The starting design is a nanobody against a nucleotidyltransferase family protein from an Ignavibacteria bacterium. All structures and binding outcomes here are computed predictions, not laboratory measurements.

Target sequence: MTEELDTLRRVVGKLEEGGFNYMLTGSMAMGFYSIPRMTRHSDIVIVLSDKDIGKFVRLFEEDFFVDEYMVRESWNSKLMFNIFDKKSLFKIDFIIMQNENYEVLKFERKRRFTFEGFEINVISIEDLIVSKLFWARNSESQSS

Starting nanobody: EVQLVESGGGLVQAGGSLRLSCVASGITISNLLMAWYRQPPGNERDWVATINRDKTQYADSVKGRFTVSRDNAKNTLYLQMNSLEPEDTATYYCWDFYGDIWGQGTLVTVSS

A model of the two together, with the target as the first chain:
Amino acid sequence: MTEELDTLRRVVGKLEEGGFNYMLTGSMAMGFYSIPRMTRHSDIVIVLSDKDIGKFVRLFEEDFFVDEYMVRESWNSKLMFNIFDKKSLFKIDFIIMQNENYEVLKFERKRRFTFEGFEINVISIEDLIVSKLFWARNSESQSS
Amino acid sequence: EVQLVESGGGLVQAGGSLRLSCVASGITISNLLMAWYRQPPGNERDWVATINRDKTQYADSVKGRFTVSRDNAKNTLYLQMNSLEPEDTATYYCWDFYGDIWGQGTLVTVSS
Repeated sequence: MTEELDTLRRVVGKLEEGGFNYMLTGSMAMGFYSIPRMTRHSDIVIVLSDKDIGKFVRLFEEDFFVDEYMVRESWNSKLMFNIFDKKSLFKIDFIIMQNENYEVLKFERKRRFTFEGFEINVISIEDLIVSKLFWARNSESQSS
Repeated sequence: EVQLVESGGGLVQAGGSLRLSCVASGITISNLLMAWYRQPPGNERDWVATINRDKTQYADSVKGRFTVSRDNAKNTLYLQMNSLEPEDTATYYCWDFYGDIWGQGTLVTVSS
């Protein structure tokens, strides 16, 4: 198991233990569909309520760099926050799920994979492709 | 142009002390999550200590011997290392969580 996959396994284990609803997206998710990608981070969409931020931080703070103030600020601003594995320095970007129709549909379509002795929720291939098209479009816009 | 520059490394006898400095430019480090890492010769980088606002954490191998602190007026992170052991020999790096920025490192050699 690669260092990146070991980090992901431990993150998913903590999320499942804490009862958080989540799904893997981004380039790491492409690997579960047998699309080889080299990536320096994982992207996870998470359903996170204000009342659960403290629980989230406590689950991760021993083994990961996590900043409660930044999680709360990101929650208020509807932005992303990240954590880093202290051991591997591998980054996990958390995207807080917005209560919008398409975001909810993506979560309803997520798939469950069993991989190297752990289970993980992953964005559907269809929604992953759509997400990649949005990224490509935004990059063109910003490069002008 | 965020930069972190470590200094204060050198050769020291076992049982001795050193204070490492990490001077930040291009970013104000007050209240930010910052960490010290070390890379022993021929080994991977290991986490040493973290400071986040007024909270600190330490690796078990350095608890009670090392203290992380910062001086907001000088925009500088410190690592006070006491009771040094040969196993503490490493290149020490400071790290900025938000920017994911590393310094160049400062070498500490602890002789027996």

Residues are numbered sequentially along each chain, not by an antibody scheme. The nanobody surrounds target F65, a loop residue, with L33 and A35 of CDR1, T50 of CDR2, W95 and F97 of CDR3, and framework Y37 and W47. CDR3 also covers target F84, while Y37 and W102 rest on target L89. Binder Q57 hydrogen-bonds to the target's K86 and E61 backbone, and binder Y98 to target D67. Each design is compared with the parent sequence, the best so far.

## Design 1

With L33->I, N52->F and R53->I, the design ranks lower. In the parent, L33 contacts target F65, N52 grazes target V66 and D67, and R53 lies against target Y69. The mutant cannot be placed reliably, and no single mutation can be blamed.

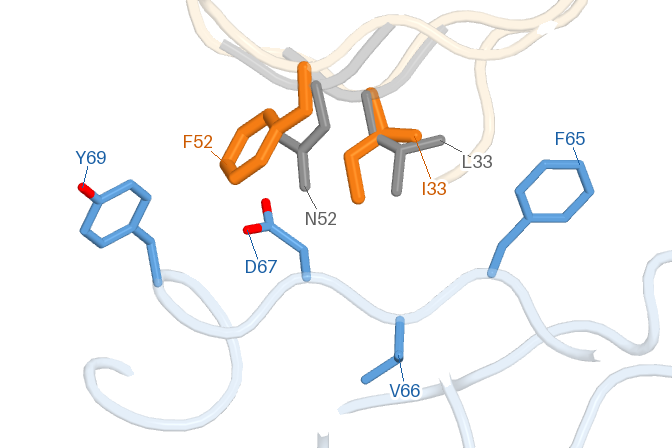
N52->F and L33->I overlaid on the parent's pose, with old side chains gray, new ones orange and target F65, V66, D67 and Y69 blue. Dashes in these pictures mark polar contacts in a single prediction; a bond that most other predictions lack is treated as absent in the text.

## Design 2

A35->V ranks lower. Alanine's methyl group touches target F65, whereas valine yields no dependable pose. Its two extra carbons may crowd the ring.

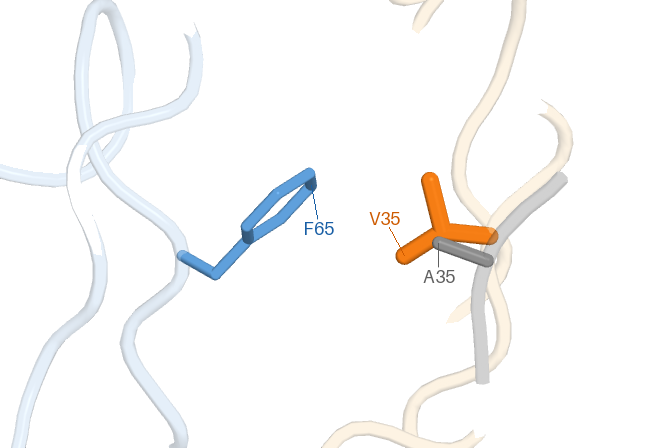
A35->V beside target F65.

## Design 3

L32->V leaves the ranking about level and is not kept. Neither side chain holds a steady target contact, although binder Q57 loses its hydrogen bond to the target's E61 backbone.

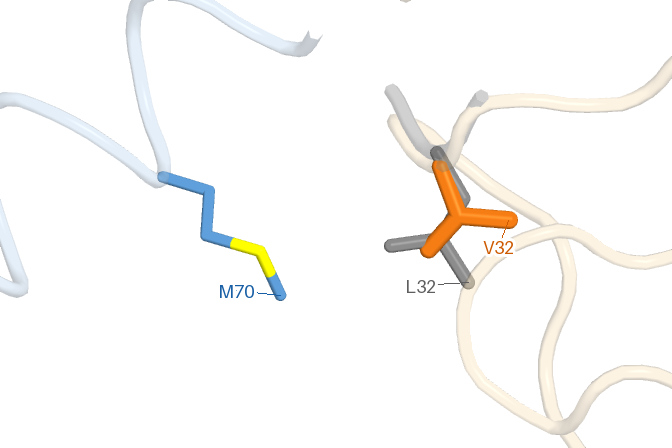
L32->V with target M70.

## Design 4

Combining L33->I, D54->I and F97->K lowers the rank. D54 has no stable contact in the parent, but L33 meets target F65, and F97 meets target F65 and F84. A charged lysine probably suits these rings poorly, though the pose is uncertain and the mutations are not separated.

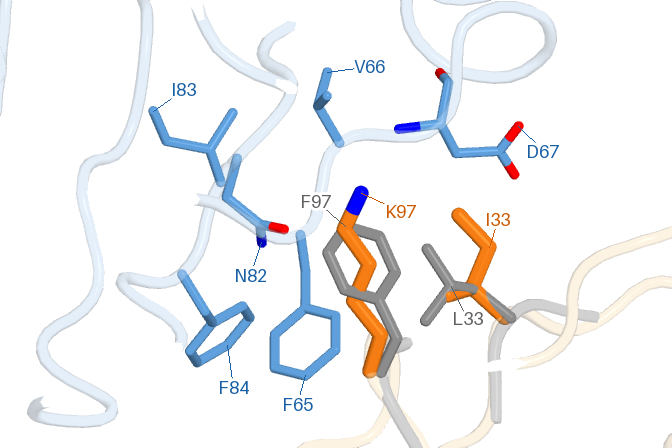
F97->K and L33->I overlaid on the parent's pose near target F65 and F84.

## Design 5

R53->N, F97->L and Y98->A together rank lower. All three shrink contacting side chains, and alanine cannot supply tyrosine's hydrogen bond to target D67. Lost contact is a plausible cause, but no trustworthy pose confirms it.

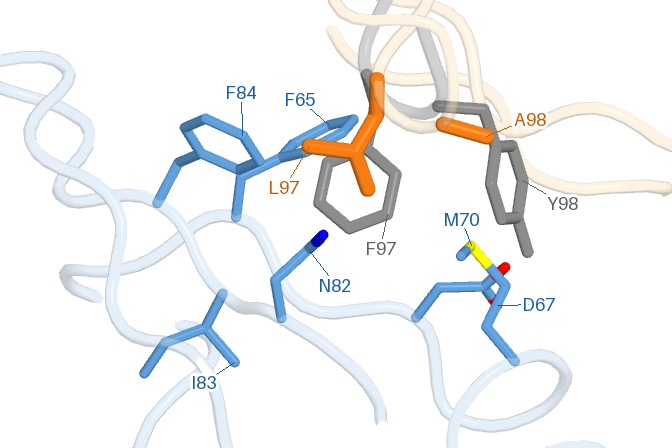
F97->L and Y98->A with target F65, D67, M70 and F84.

## Design 6

The A35->I design ranks lower. As with valine, alanine's contact with target F65 gives way to an uncertain pose, suggesting little room for a branched side chain.

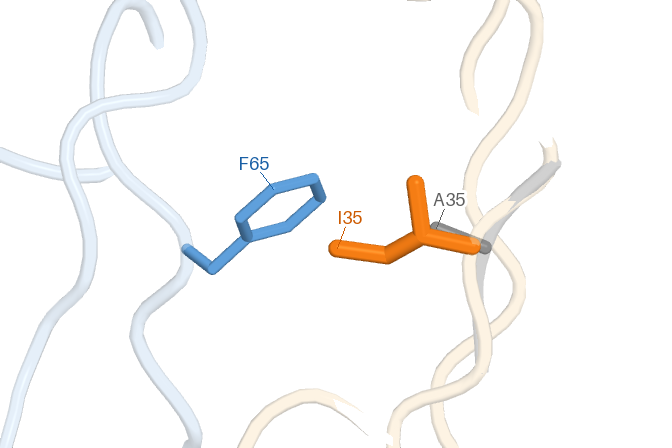
A35->I overlaid on the parent's pose beside target F65.

## Design 7

D100->N ranks far higher and becomes the parent sequence. A neutral amide replaces a carboxylate of similar shape. Both lie against target F84, so the contacts do not explain the large gain.

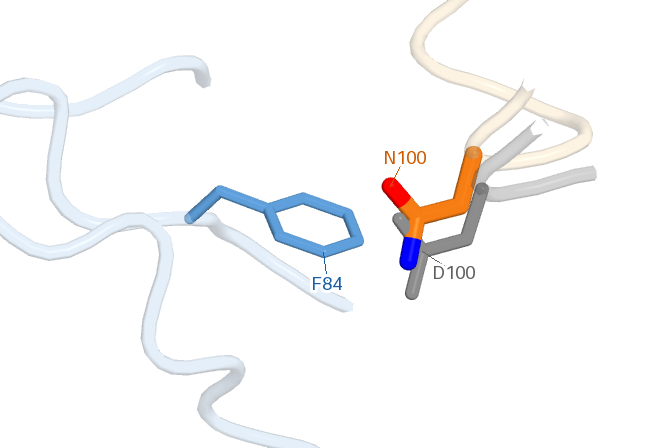
D100->N beside target F84.

## Design 8

On the new parent, A35->V ranks far lower. This time valine is modelled touching target F65, as alanine does. Preserving a contact need not preserve its fit, and crowding remains a likely explanation.

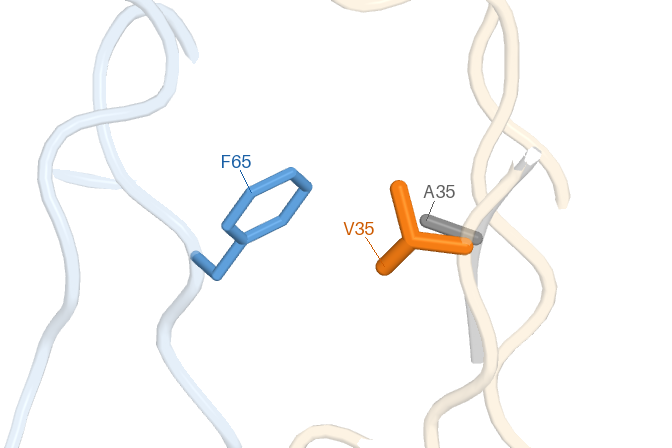
A35->V with target F65.

## Design 9

The design carrying T50->H, R53->Q and N100->F ranks far lower. Binder positions 50 and 100 still touch target F65 and F84, respectively, but Q53 only brushes target Y69, and binder F97 loses target M70. Either the thinner contacts or the added bulk could be responsible.

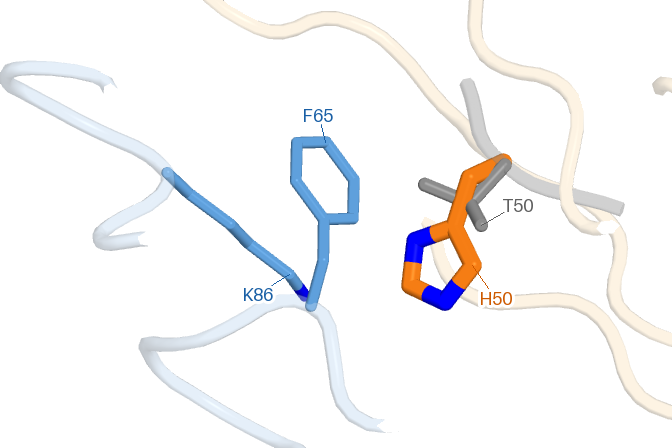
T50->H with target F65 and K86.

## Design 10

L33->I, F97->L and N100->Q send the ranking far lower. The parent's side chains collectively cover target F65, D67, M70 and F84, while the mutant has no reliable placement. Reshaping two neighbours of target F65 may disturb their fit.

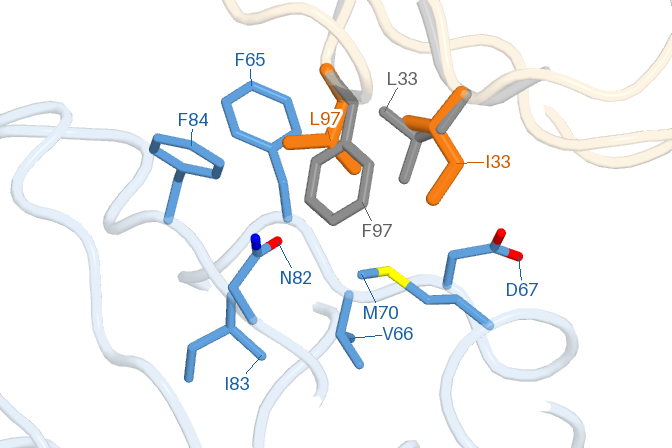
F97->L and L33->I overlaid on the parent's pose near target F65, D67, M70 and F84.

## Design 11

Q57->F ranks far lower. Glutamine hydrogen-bonds to the target's E61 backbone and K86, and a phenyl ring can do neither. The new pose is uncertain, but depriving target K86 of a polar partner may be costly.

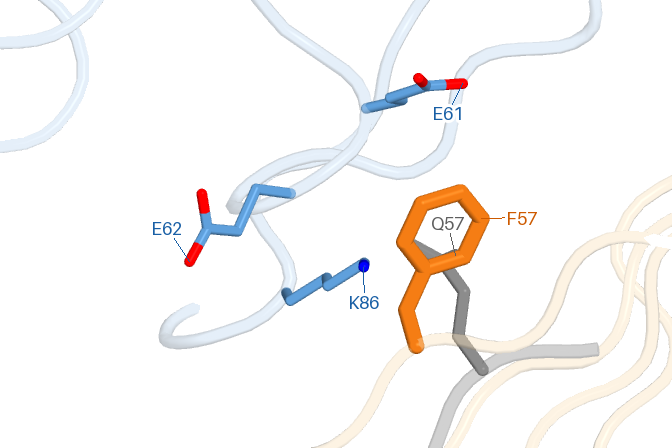
Q57->F with target E61, E62 and K86.

## Design 12

Together, N52->S, Y98->S and N100->Q rank lower. Q100 stays against target F84, but neither serine keeps a steady contact. Y98 has more to lose than the lightly touching N52: a hydrogen bond to target D67 and packing against that residue and target M70. Its removal probably contributes.

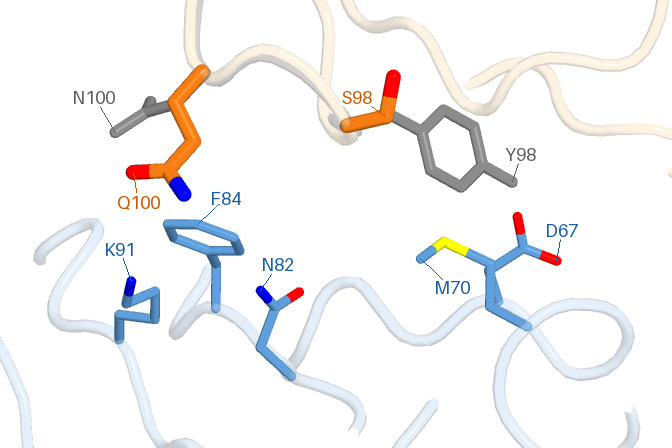
N100->Q and Y98->S with target D67, M70 and F84.

## Design 13

T50->D ranks higher and joins N100 in the parent sequence. Aspartate keeps threonine's contact with target F65 and adds a salt bridge to target K86, which gives up its hydrogen bond to binder Q57. The charge pair appears to outweigh that loss.

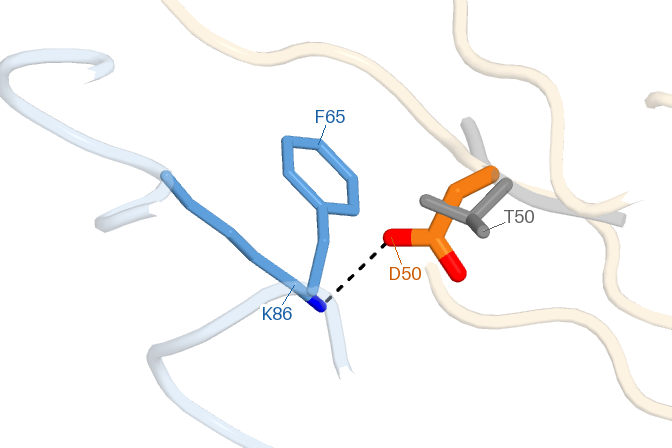
T50->D with target F65 and K86.

## Design 14

With L33->I, D50->T and F97->K, the rank falls far lower. All three positions touch target F65 in the parent. Threonine cannot keep the salt bridge to target K86, and lysine replaces an aromatic contact with a charge. Both may matter, though no dependable pose emerges.

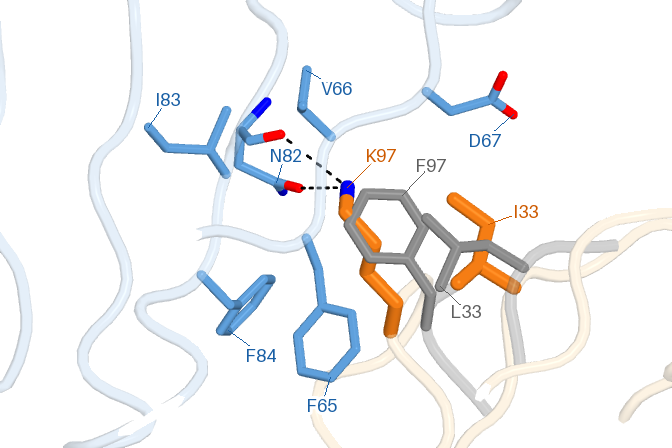
F97->K and L33->I with target F65 and F84.

## Design 15

N100->A ranks about the same, so the parent retains asparagine. Alanine still reaches target F84, while binder Y98 loses contact with target M70. The amide at position 100 therefore seems dispensable.

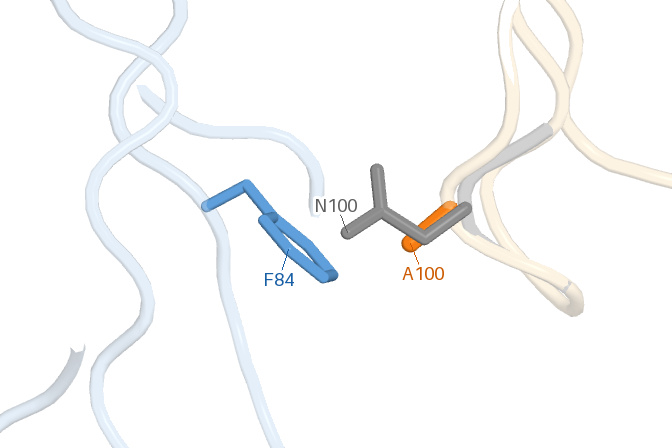
N100->A beside target F84.

## Design 16

The N52->D design ranks far lower. Asparagine only skims target V66 and D67, but aspartate puts a negative charge near the latter's carboxylate. Repulsion is the likely cause, and a new contact between binder F97 and target D67 does not compensate.

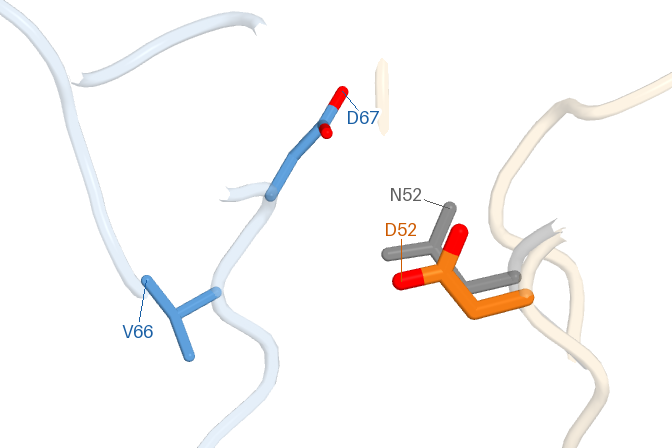
N52->D with target V66 and D67.

## Design 17

D50->Q ranks lower. Contact with target F65 persists, but the salt bridge to target K86 becomes a hydrogen bond. Binder Q57 regains its bond to that lysine and loses the one to the target's E61 backbone. As with threonine, a neutral side chain seems a poorer partner here.

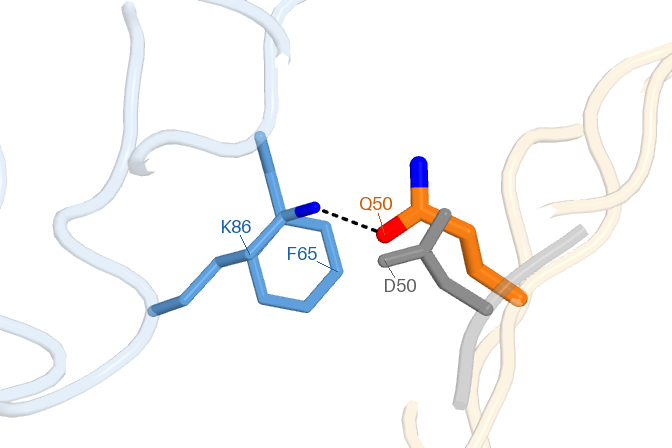
D50->Q with target F65 and K86.

## Design 18

Q57->F, G99->N and N100->E together rank higher, and all are kept. F57 trades a backbone hydrogen bond for packing against target E61 and E62. E100 stays on target F84 and adds a salt bridge to target K91. Position 99 makes no steady contact before or after, and binder F97 gains one with target D67.

Unlike in design 11, binder D50 now pairs with target K86, which may free position 57 to carry a ring. The three mutations arrive together, however, so none can take the credit.

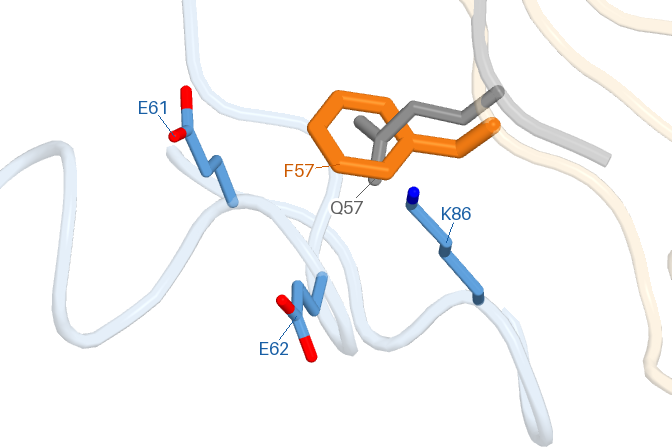
Q57->F beside target E61, E62 and K86.

## What the target favors

Design 18 is the best overall and ranks far higher than the start in predicted binding. It carries T50->D, Q57->F, G99->N and D100->E, and its interface is modelled with confidence.

Final nanobody: EVQLVESGGGLVQAGGSLRLSCVASGITISNLLMAWYRQPPGNERDWVADINRDKTFYADSVKGRFTVSRDNAKNTLYLQMNSLEPEDTATYYCWDFYNEIWGQGTLVTVSS

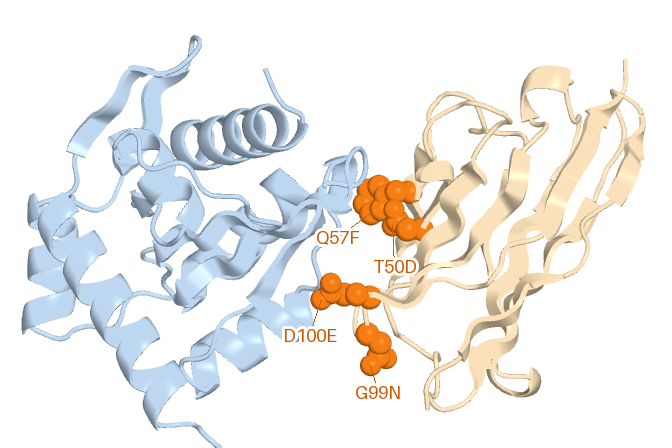
The final complex, with the target pale blue, the binder pale orange and side chains that differ from the start as orange spheres.

The predictions favor a largely aromatic surface against target F65, F84 and L89, built from binder L33, A35, Y37, W47, W95, F97 and W102. Position 35 does best small, since valine and isoleucine both rank below alanine. Every design replacing L33, R53, F97 or Y98 also ranks lower, although those mutations occur only in combinations.

Around this core, the predictions favor complementary charges. Aspartate at binder position 50 pairs with target K86, and the final model also pairs binder E100 with target K91 and binder K55 with target E61. Target D67 takes hydrogen bonds from the binder's neutral N52 and Y98. At binder position 100, asparagine far outranks aspartate and alanine matches asparagine, while glutamate is supported only in combination, as is F57.

The changes the predictions disfavor are added bulk at binder position 35, a negative charge at 52, loss of the aromatic side chains at 97 and 98, and mutations that leave target K86 without a polar side chain as its partner.